A minibinder against bacterial asymmetrical bis(5'-nucleosyl)-tetraphosphatase

The surface covered by the binder was a patch of strands and loops on bacterial asymmetrical bis(5'-nucleosyl)-tetraphosphatase, where tyrosines lay among basic and acidic side chains. The 94-residue minibinder met it mainly through helices 2 and 3.

Target sequence: MKVKTLSAGVIVVRRENGEWRYLLLRAYNYWDFPKGIVEPGEDPLQAAIREVKEETGIEDLVFRWGYDYRETPPYGKGKVARYYVAETRTRKVILPVSPELGRPEHDEYRWVSYEEARRLLSPRVVPILDWAHRLITGALKAPPPTTAPQNGDGRSNGSH

Starting binder: GDDDEDDLTITVRLDPDDPDNIIILLDGPDFTVDQVAEALVRAYRLLGGSAKLTAELEHLAEHLLENNFQDDDNGVATITVSKAELREAARRAQ

Here is the predicted structure of the unmutated complex.
């Protein structure tokens, strides 16, 4: 495995009218979640949070489902993209002007349904979207075991 | 070393199967976004345009590598860019 570049981003979700909406950004004809390169010595989660703030202006991320992540397989000669999942209450996204480009790096943002996100995202990101959707809807919750864990004294079997 | 860079051959040509596309062939073990962006400059010149390496072409190169990249069993990578995408990136770079 020759990982040369790690990017980190966040699948940013918000609750809207009883449904989850996903924040997607478009550059040219390509849609993705907010993400960017993890700098040398930078923690990937902090890079993901920084990139969301830089690309969207969102600063109120709540990691309601923890800090688990999923990564793409390596692509593009050693790139890997890592995605965390977080909720925001912010609806308005600000696409800042890149000094290098003289315009925003992204042409538009959109809050989309799960099904729309599946259609817009590249094939390498879709499995990660599916994981995030299962996580936030509770579909990752395993059925309870048929027996409770035992440690042999009965008194340590407190409530779950 | 830097012998990976010495082994790279980049070919830019019109797509014989789709008149709306240009094909960039990268024959080598490794390459950079900057090398892809330089190939985009060559592609735009093939269309009769005049451009130089810019942040806009690097930006397009990054997205092509993420989305329109194919690698074959012989280590030759293929990037397909539409003429429309290339003209738009060149327009934005002005």
């Amino acid at each position: 495995m020759k990982v040369k570049t790690l990017s980190a981003g966040v699948i940013v979700v918000r609750r809207e009218n009883g449904e989850w909406r996903y924040l997607l950004l478009r550059a040219y004809n390509y849609w993705d979640f907010p993400k960017g390169i993890v700098e040398p010595g930078e923690d990937p989660l902090q890079a993901a949070i920084r990139e969301v703030k830089e690309e969207t202006g969102i600063e109120d991320l709540v990691f309601r489902w923890g800090y688990d992540y999923r990564e793409t397989p390596p692509y593009g000669k050693g790139k890997v993209a890592r995605y965390y999942v977080a909720e925001t209450r912010t609806r308005k996204v600000i696409l800042p002007v890149s000094p290098e480009l003289g315009r925003p790096e992204h042409d538009e943002y959109r809050w989309v349904s799960y099904e729309e996100a599946r259609r817009l995202l590249s094939p390498r990101v879709v499995p990660i979207l599916d994981w995030a959707h299962r996580l936030i809807t509770g579909a990752l919750k395993a059925p309870p075991p048929t027996t409770a864990p035992q440690n042999g004294d009965g008194r340590s079997n407190g409530s779950h | 070393g830097d012998d990976d860079e010495d082994d790279l051959t980049i070919t830019v040509r019109l797509d014989p199967d789709d008149p709306d596309n240009i094909i960039i062939l990268l024959d080598g073990p490794d390459f950079t976004v900057d090398q892809v962006a330089e190939a985009l400059v060559r592609a735009y010149r093939l269309l009769g345009g005049s451009a130089k390496l810019t942040a806009e072409l690097e930006h397009l190169a990054e997205h092509l590598l993420e989305n329109n990249f194919q690698d074959d069993d012989n280590g030759v990578a293929t990037i397909t860019v539409s003429k429309a995408e290339l003209r738009e990136a060149a327009r934005r770079a002005q």

All structures and binding changes were predicted by computation, and none was checked by measurement. Each round edited the incumbent, the best design so far. Residues belong to the binder unless marked as the target's.

Round 1 tried Ala51Val/Leu65Ile/Glu85Ile. Loop residue Ala51 had no stable contact, Leu65 in helix 2 grazed target Lys79 and Arg124, and Glu85 in helix 3 hydrogen-bonded to target Tyr30. The edits appeared to boost predicted binding and were kept. Val51 remained uninvolved and Ile65 peripheral, while Ile85 packed against target Tyr28 and Asn29. A nonpolar side chain plausibly suited this aromatic patch, though its contribution was not isolated.

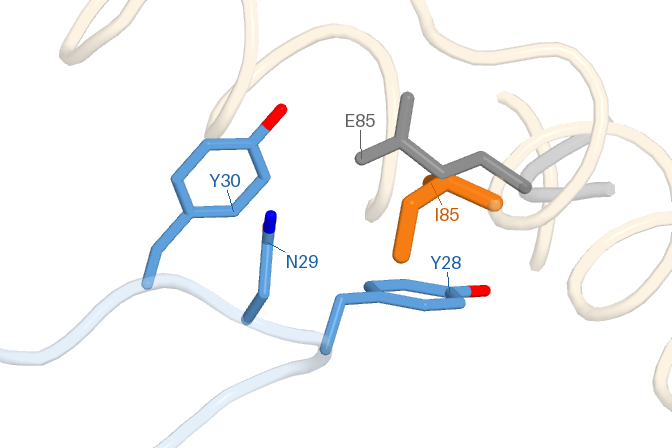
Glu85Ile beside target Tyr28, Asn29 and Tyr30, with the old side chain gray, the new orange and the target blue. Only one of the repeated predictions is pictured each time, with dashes for its possible hydrogen bonds; some don't hold up in repeat predictions, and the text doesn't count them.

Round 2 made Ala89Gln in helix 3, where alanine rested on target Tyr28. Per the model, binding moved downward, and the incumbent stayed. Glutamine still touched that tyrosine, but the ring's partners changed: His59 and the Leu60 backbone gained hydrogen bonds, Glu56 lost its own, and Glu88 and Arg92 lost their packing. The longer side chain probably crowded the site.

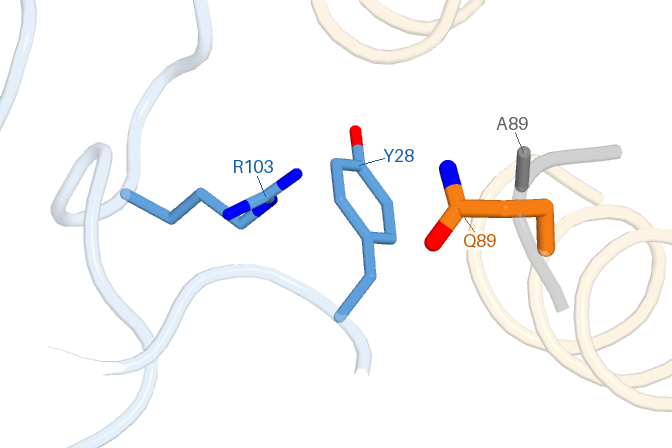
Ala89Gln with target Tyr28 and Arg103.

Round 3 tried Ala55Pro/Glu58Lys in helix 2. Ala55 touched target Glu100, while Glu58 had no lasting partner. Carrying both edits, the binder was predicted to bind like the incumbent, which stayed. Proline preserved the contact and lysine found none, suggesting that the charge reversal lay outside the interface.

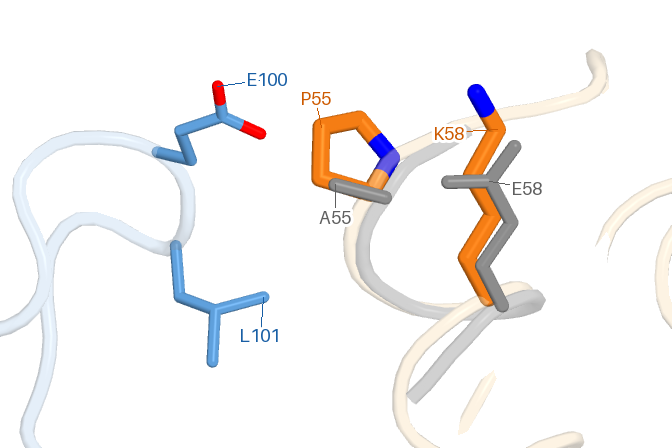
Ala55Pro/Glu58Lys with target Glu100 and Leu101.

Round 4 made Phe31Leu in a loop lying against target Lys77. The edit appeared neutral in the prediction and was set aside. Leucine covered target Gly76 and Lys77, so an aromatic ring seemed unnecessary here.

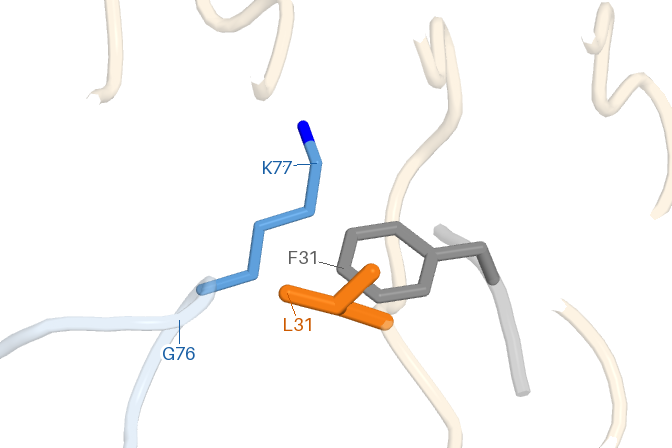
Phe31Leu with target Gly76 and Lys77.

Round 5 made Phe69Tyr in strand 3, where the ring lay on target Gly76. Modelled binding moved neither up nor down, and phenylalanine stayed. Tyrosine also reached target Tyr75 and hydrogen-bonded to the backbone of target Lys77. That bond may only have repaid the cost of taking a hydroxyl out of water.

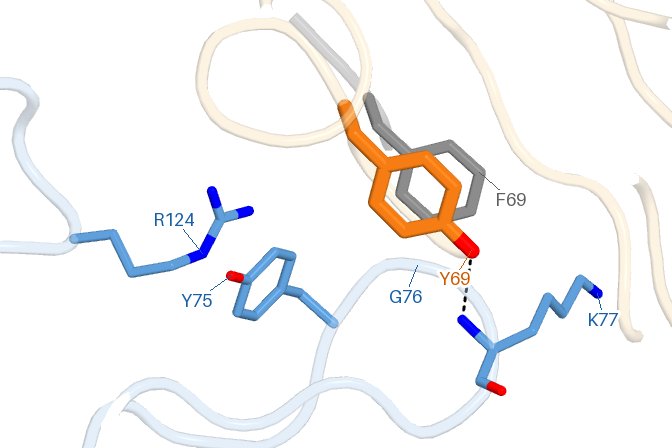
Phe69Tyr with target Tyr75, Gly76, Lys77 and Arg124.

Round 6 tried Leu60Glu/Gly75Met. Leu60 in helix 2 leaned on target Tyr28, and Gly75 in strand 4 brushed target Lys77. With this pair, the binder was predicted to bind far worse than the incumbent and was discarded. Glu60 still met the tyrosine, Met75 held no contact, and His59 let go of target Glu105. Burying a carboxylate against a ring was a likely cost, though replacing the flexible glycine could also have mattered.

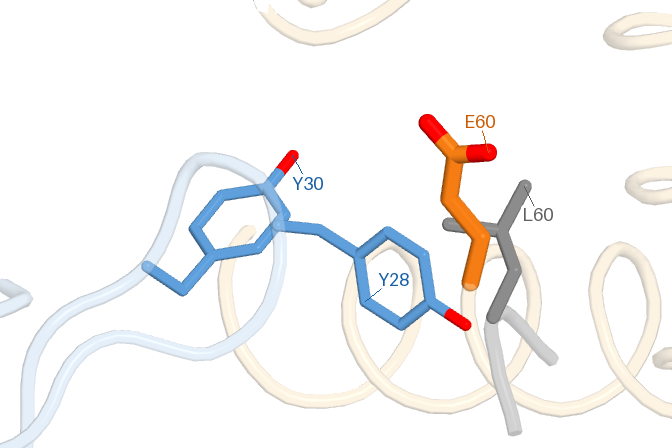
Leu60Glu with target Tyr28 and Tyr30.

Round 7 tried Glu66Asp/Asp71Glu. Glu66 in helix 2 formed a salt bridge with target Lys35 and hydrogen bonds with target Tyr75 and Arg124, close to the like charge of target Asp32. Asp71 in strand 3 only skimmed target Met1. The exchange appeared to strengthen computed binding and was carried forward. Asp66 retained those neighbours and added a salt bridge to target Lys79, while Glu71 paired with target Lys77. Since charge was unchanged, better reach toward the lysines probably helped, through either edit or both.

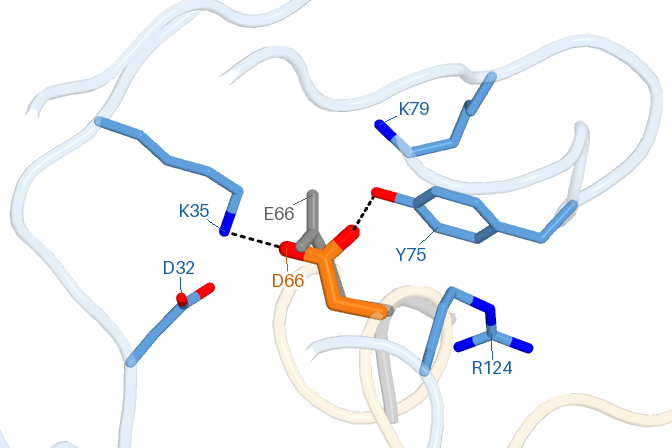
Glu66Asp with target Asp32, Lys35, Tyr75, Lys79 and Arg124.

Round 8 tried Glu56His/Ala89Gln. Glu56 in helix 2 paired with target Arg103 and hydrogen-bonded to target Tyr28, which Ala89 also touched. Per the model, binding fell relative to the incumbent, and neither edit was kept. His56 gave up both interactions for target Leu101, while Gln89 hydrogen-bonded to target Arg103. Ala89Gln had already been unfavorable alone, so the cost of losing the salt bridge remained uncertain.

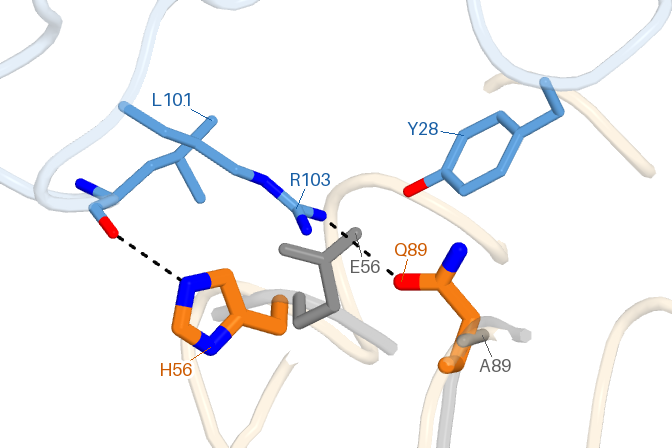
Glu56His/Ala89Gln with target Tyr28, Leu101 and Arg103.

Round 9 tried Glu56Asn/Asn67Leu/Glu88Pro. Glu56 engaged target Tyr28 and Arg103, Asn67 in helix 2 touched target Tyr30, and Glu88 in helix 3 touched target Tyr28. Carrying these edits, the binder was expected to bind far worse and was dropped. It could not be placed reliably, so its contacts were unknown. Proline may have disrupted the helix, but either other edit could have contributed.

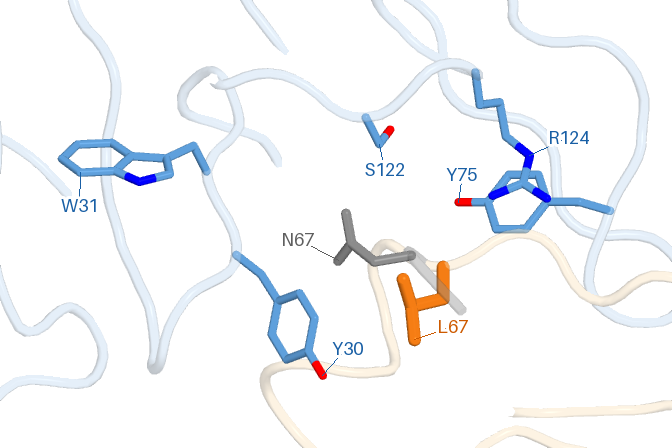
Asn67Leu, with the variant laid onto the earlier design's pose, near target Tyr30, Trp31 and Arg124.

Round 10 tried Phe69Tyr/Ile85Met. Phe69 lay on target Tyr75 and Gly76, and Ile85 on target Tyr28 and Asn29. The pair appeared neutral for predicted binding and was not adopted. Tyr69 kept its packing but lost a backbone hydrogen bond to target Arg124, while Met85 extended to target Tyr30. Both substitutions apparently preserved the chemistry that mattered.

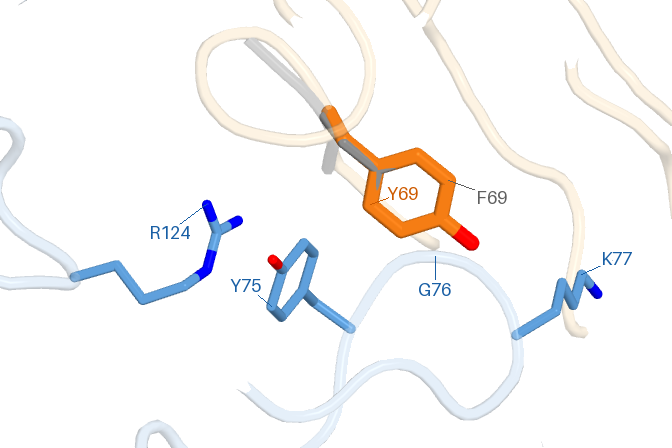
Phe69Tyr beside target Tyr75, Gly76, Lys77 and Arg124.

Round 11 tried Asn67Glu/Ile85Gln/Arg92Met. Asn67 touched target Tyr30, and Ile85 target Tyr28 and Asn29. Arg92 in helix 3 lay against target Tyr28 and Arg103 and formed a salt bridge with target Asp107. Modelled binding moved sharply downward, and the incumbent stayed. No trustworthy arrangement of the complex emerged. Losing the salt bridge and making the tyrosine-facing surface more polar were possible causes.

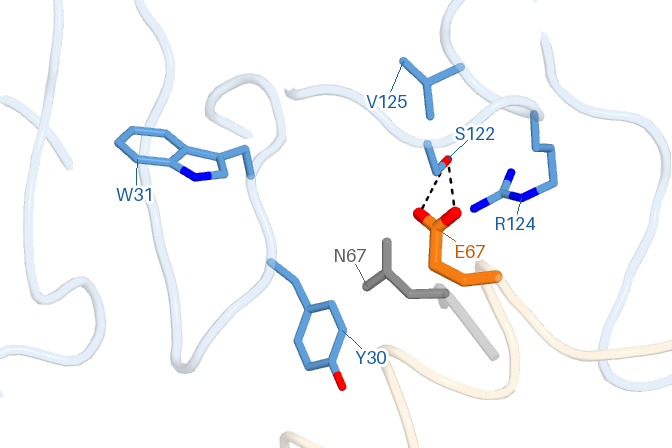
Asn67Glu with target Tyr30, Trp31, Ser122 and Arg124.

Round 12 tried Pro29Tyr/Leu60Ile/Ile85Phe. Loop residue Pro29 grazed target Lys4 and Lys77, while Leu60 and Ile85 both met target Tyr28. So edited, the binder was predicted to bind worse and was set aside. Tyr29 had no stable partner, Ile60 kept its contact, and Phe85 also reached target Tyr30. Nearby in the loop, Gly28 lost its backbone hydrogen bond to target Lys77 and Phe31 left target Gly76. A disturbed loop was one possible explanation, and altered side-chain fit another.

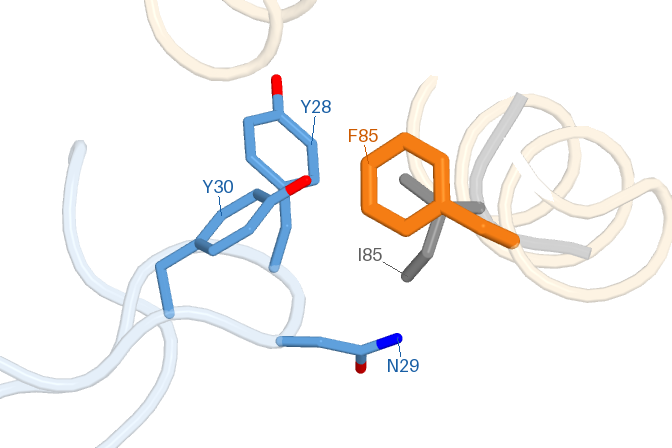
Ile85Phe with target Tyr28, Asn29 and Tyr30.

Round 13 tried Asp30Trp/His59Arg/Asp66Tyr. Loop residue Asp30 paired with target Lys4, His59 in helix 2 contacted target Leu101 and Glu105, and Asp66 bridged target Lys35 and Lys79. The combination appeared neutral in the calculation and was not kept. The salt bridges to those lysines vanished, but Arg59 paired with target Glu100 and Glu105. Tyr66 settled among target Lys35, Thr72, Tyr75, Ala81, Arg124 and Val125 and hydrogen-bonded to target Tyr83. Gains and losses may have cancelled.

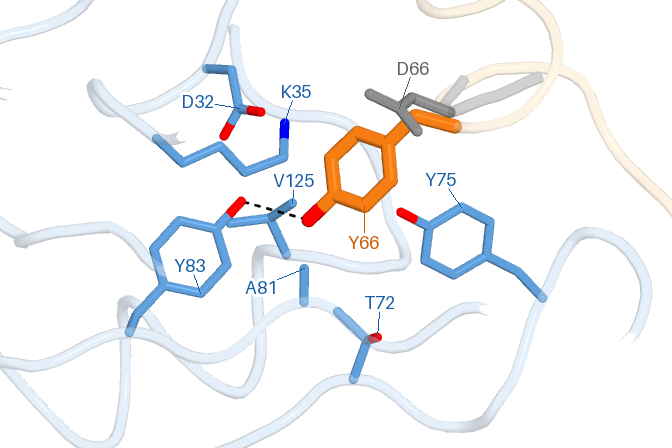
Asp66Tyr with target Lys35, Tyr75, Tyr83 and Val125.

Round 14 tried Asp66Tyr/Asn68Trp/Ile85Leu. Asp66 held target Lys35 and Lys79, loop residue Asn68 hydrogen-bonded to target Tyr30, and Ile85 covered target Tyr28 and Asn29. Per the model, binding dropped steeply, and the incumbent remained. Leu85 preserved the packing, but Tyr66 met only target Lys79, Trp68 scarcely reached target Arg124, and Leu64 left target Tyr30. Because Tyr66 had been tolerated in other company, suspicion fell on the bulky tryptophan, without proof.

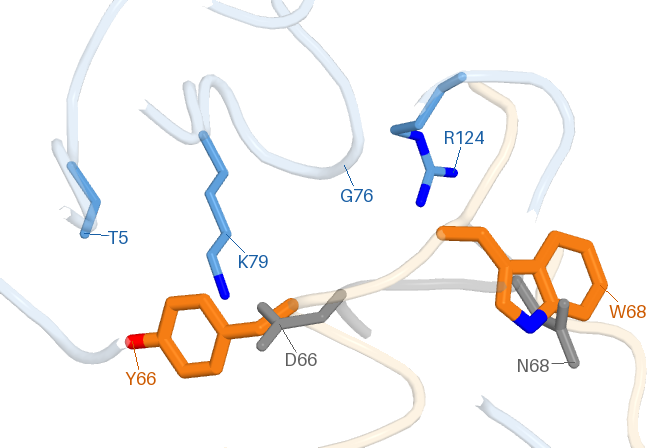
Asp66Tyr/Asn68Trp, with the old binder laid onto the new pose, near target Gly76, Lys79 and Arg124.

Round 15 made His63Leu in helix 2, where histidine sat against target Ala27 and Tyr30. Carrying leucine, the binder was predicted to bind better and became the incumbent. Leu63 kept both contacts and added target Tyr28, while Asn68 gained packing against target Tyr30. A nonpolar side chain probably fitted between the rings better than the polar imidazole.

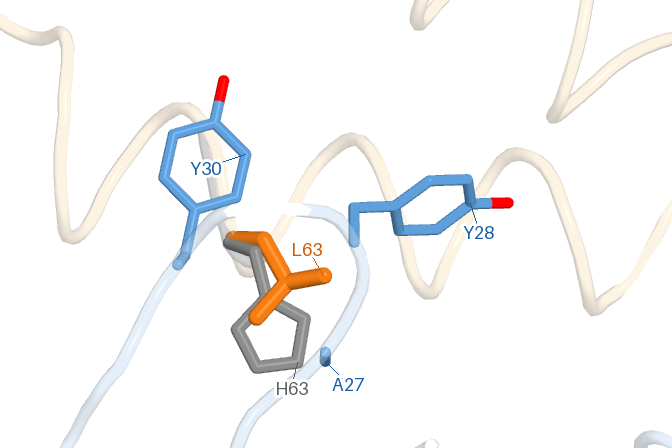
His63Leu with target Ala27, Tyr28 and Tyr30.

Round 16 made Asp30Gly at the loop position paired with target Lys4. The edit appeared to leave predicted binding unchanged, and aspartate stayed. Glycine lost the salt bridge and merely brushed target Lys77, suggesting that this ion pair contributed little.

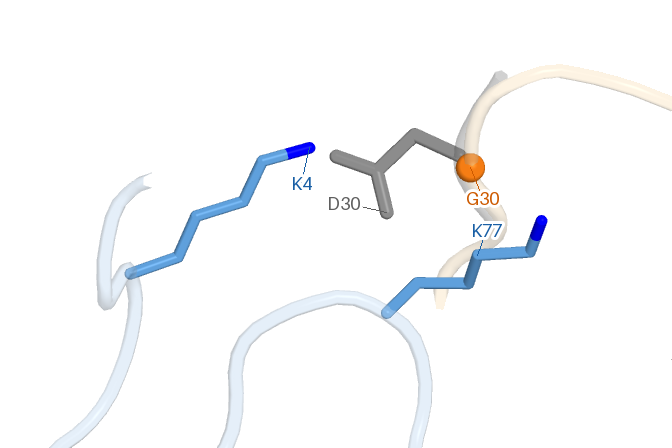
Asp30Gly with target Lys4 and Lys77.

The best design came from round 15 and carried Ala51Val/His63Leu/Leu65Ile/Glu66Asp/Asp71Glu/Glu85Ile. It was predicted to bind far better than the start, with a confidently modelled interface.

Final binder: GDDDEDDLTITVRLDPDDPDNIIILLDGPDFTVDQVAEALVRAYRLLGGSVKLTAELEHLAELLIDNNFQEDDNGVATITVSKAILREAARRAQ

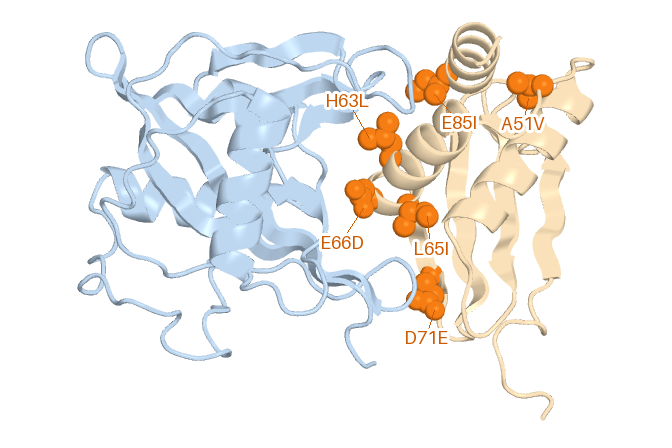
The whole final complex, with the target pale blue, the binder pale orange and side chains that differ from the start as orange spheres.

The predictions favored aliphatic side chains over target Tyr28 and Tyr30, supplied by Leu60, Leu63, Leu64 and Ile85, with a small alanine at position 89. Leu63 was the only improvement demonstrated alone. They also favored acids of suitable reach, Asp66 and Glu71, facing the target's lysines. Around this core, the best design retained Glu56 against target Arg103, Arg92 against target Asp107, and Asn67 and Asn68 against target Tyr30. Position 69 accepted phenylalanine or tyrosine, and positions 30, 31, 55 and 58 tolerated the substitutions tried.

The clearest thing to avoid was glutamine at position 89. On the less certain evidence of combined edits, the predictions also disfavored charge at 60, replacement of Asn67, bulk at 68, a polar side chain at 85 and proline in helix 3.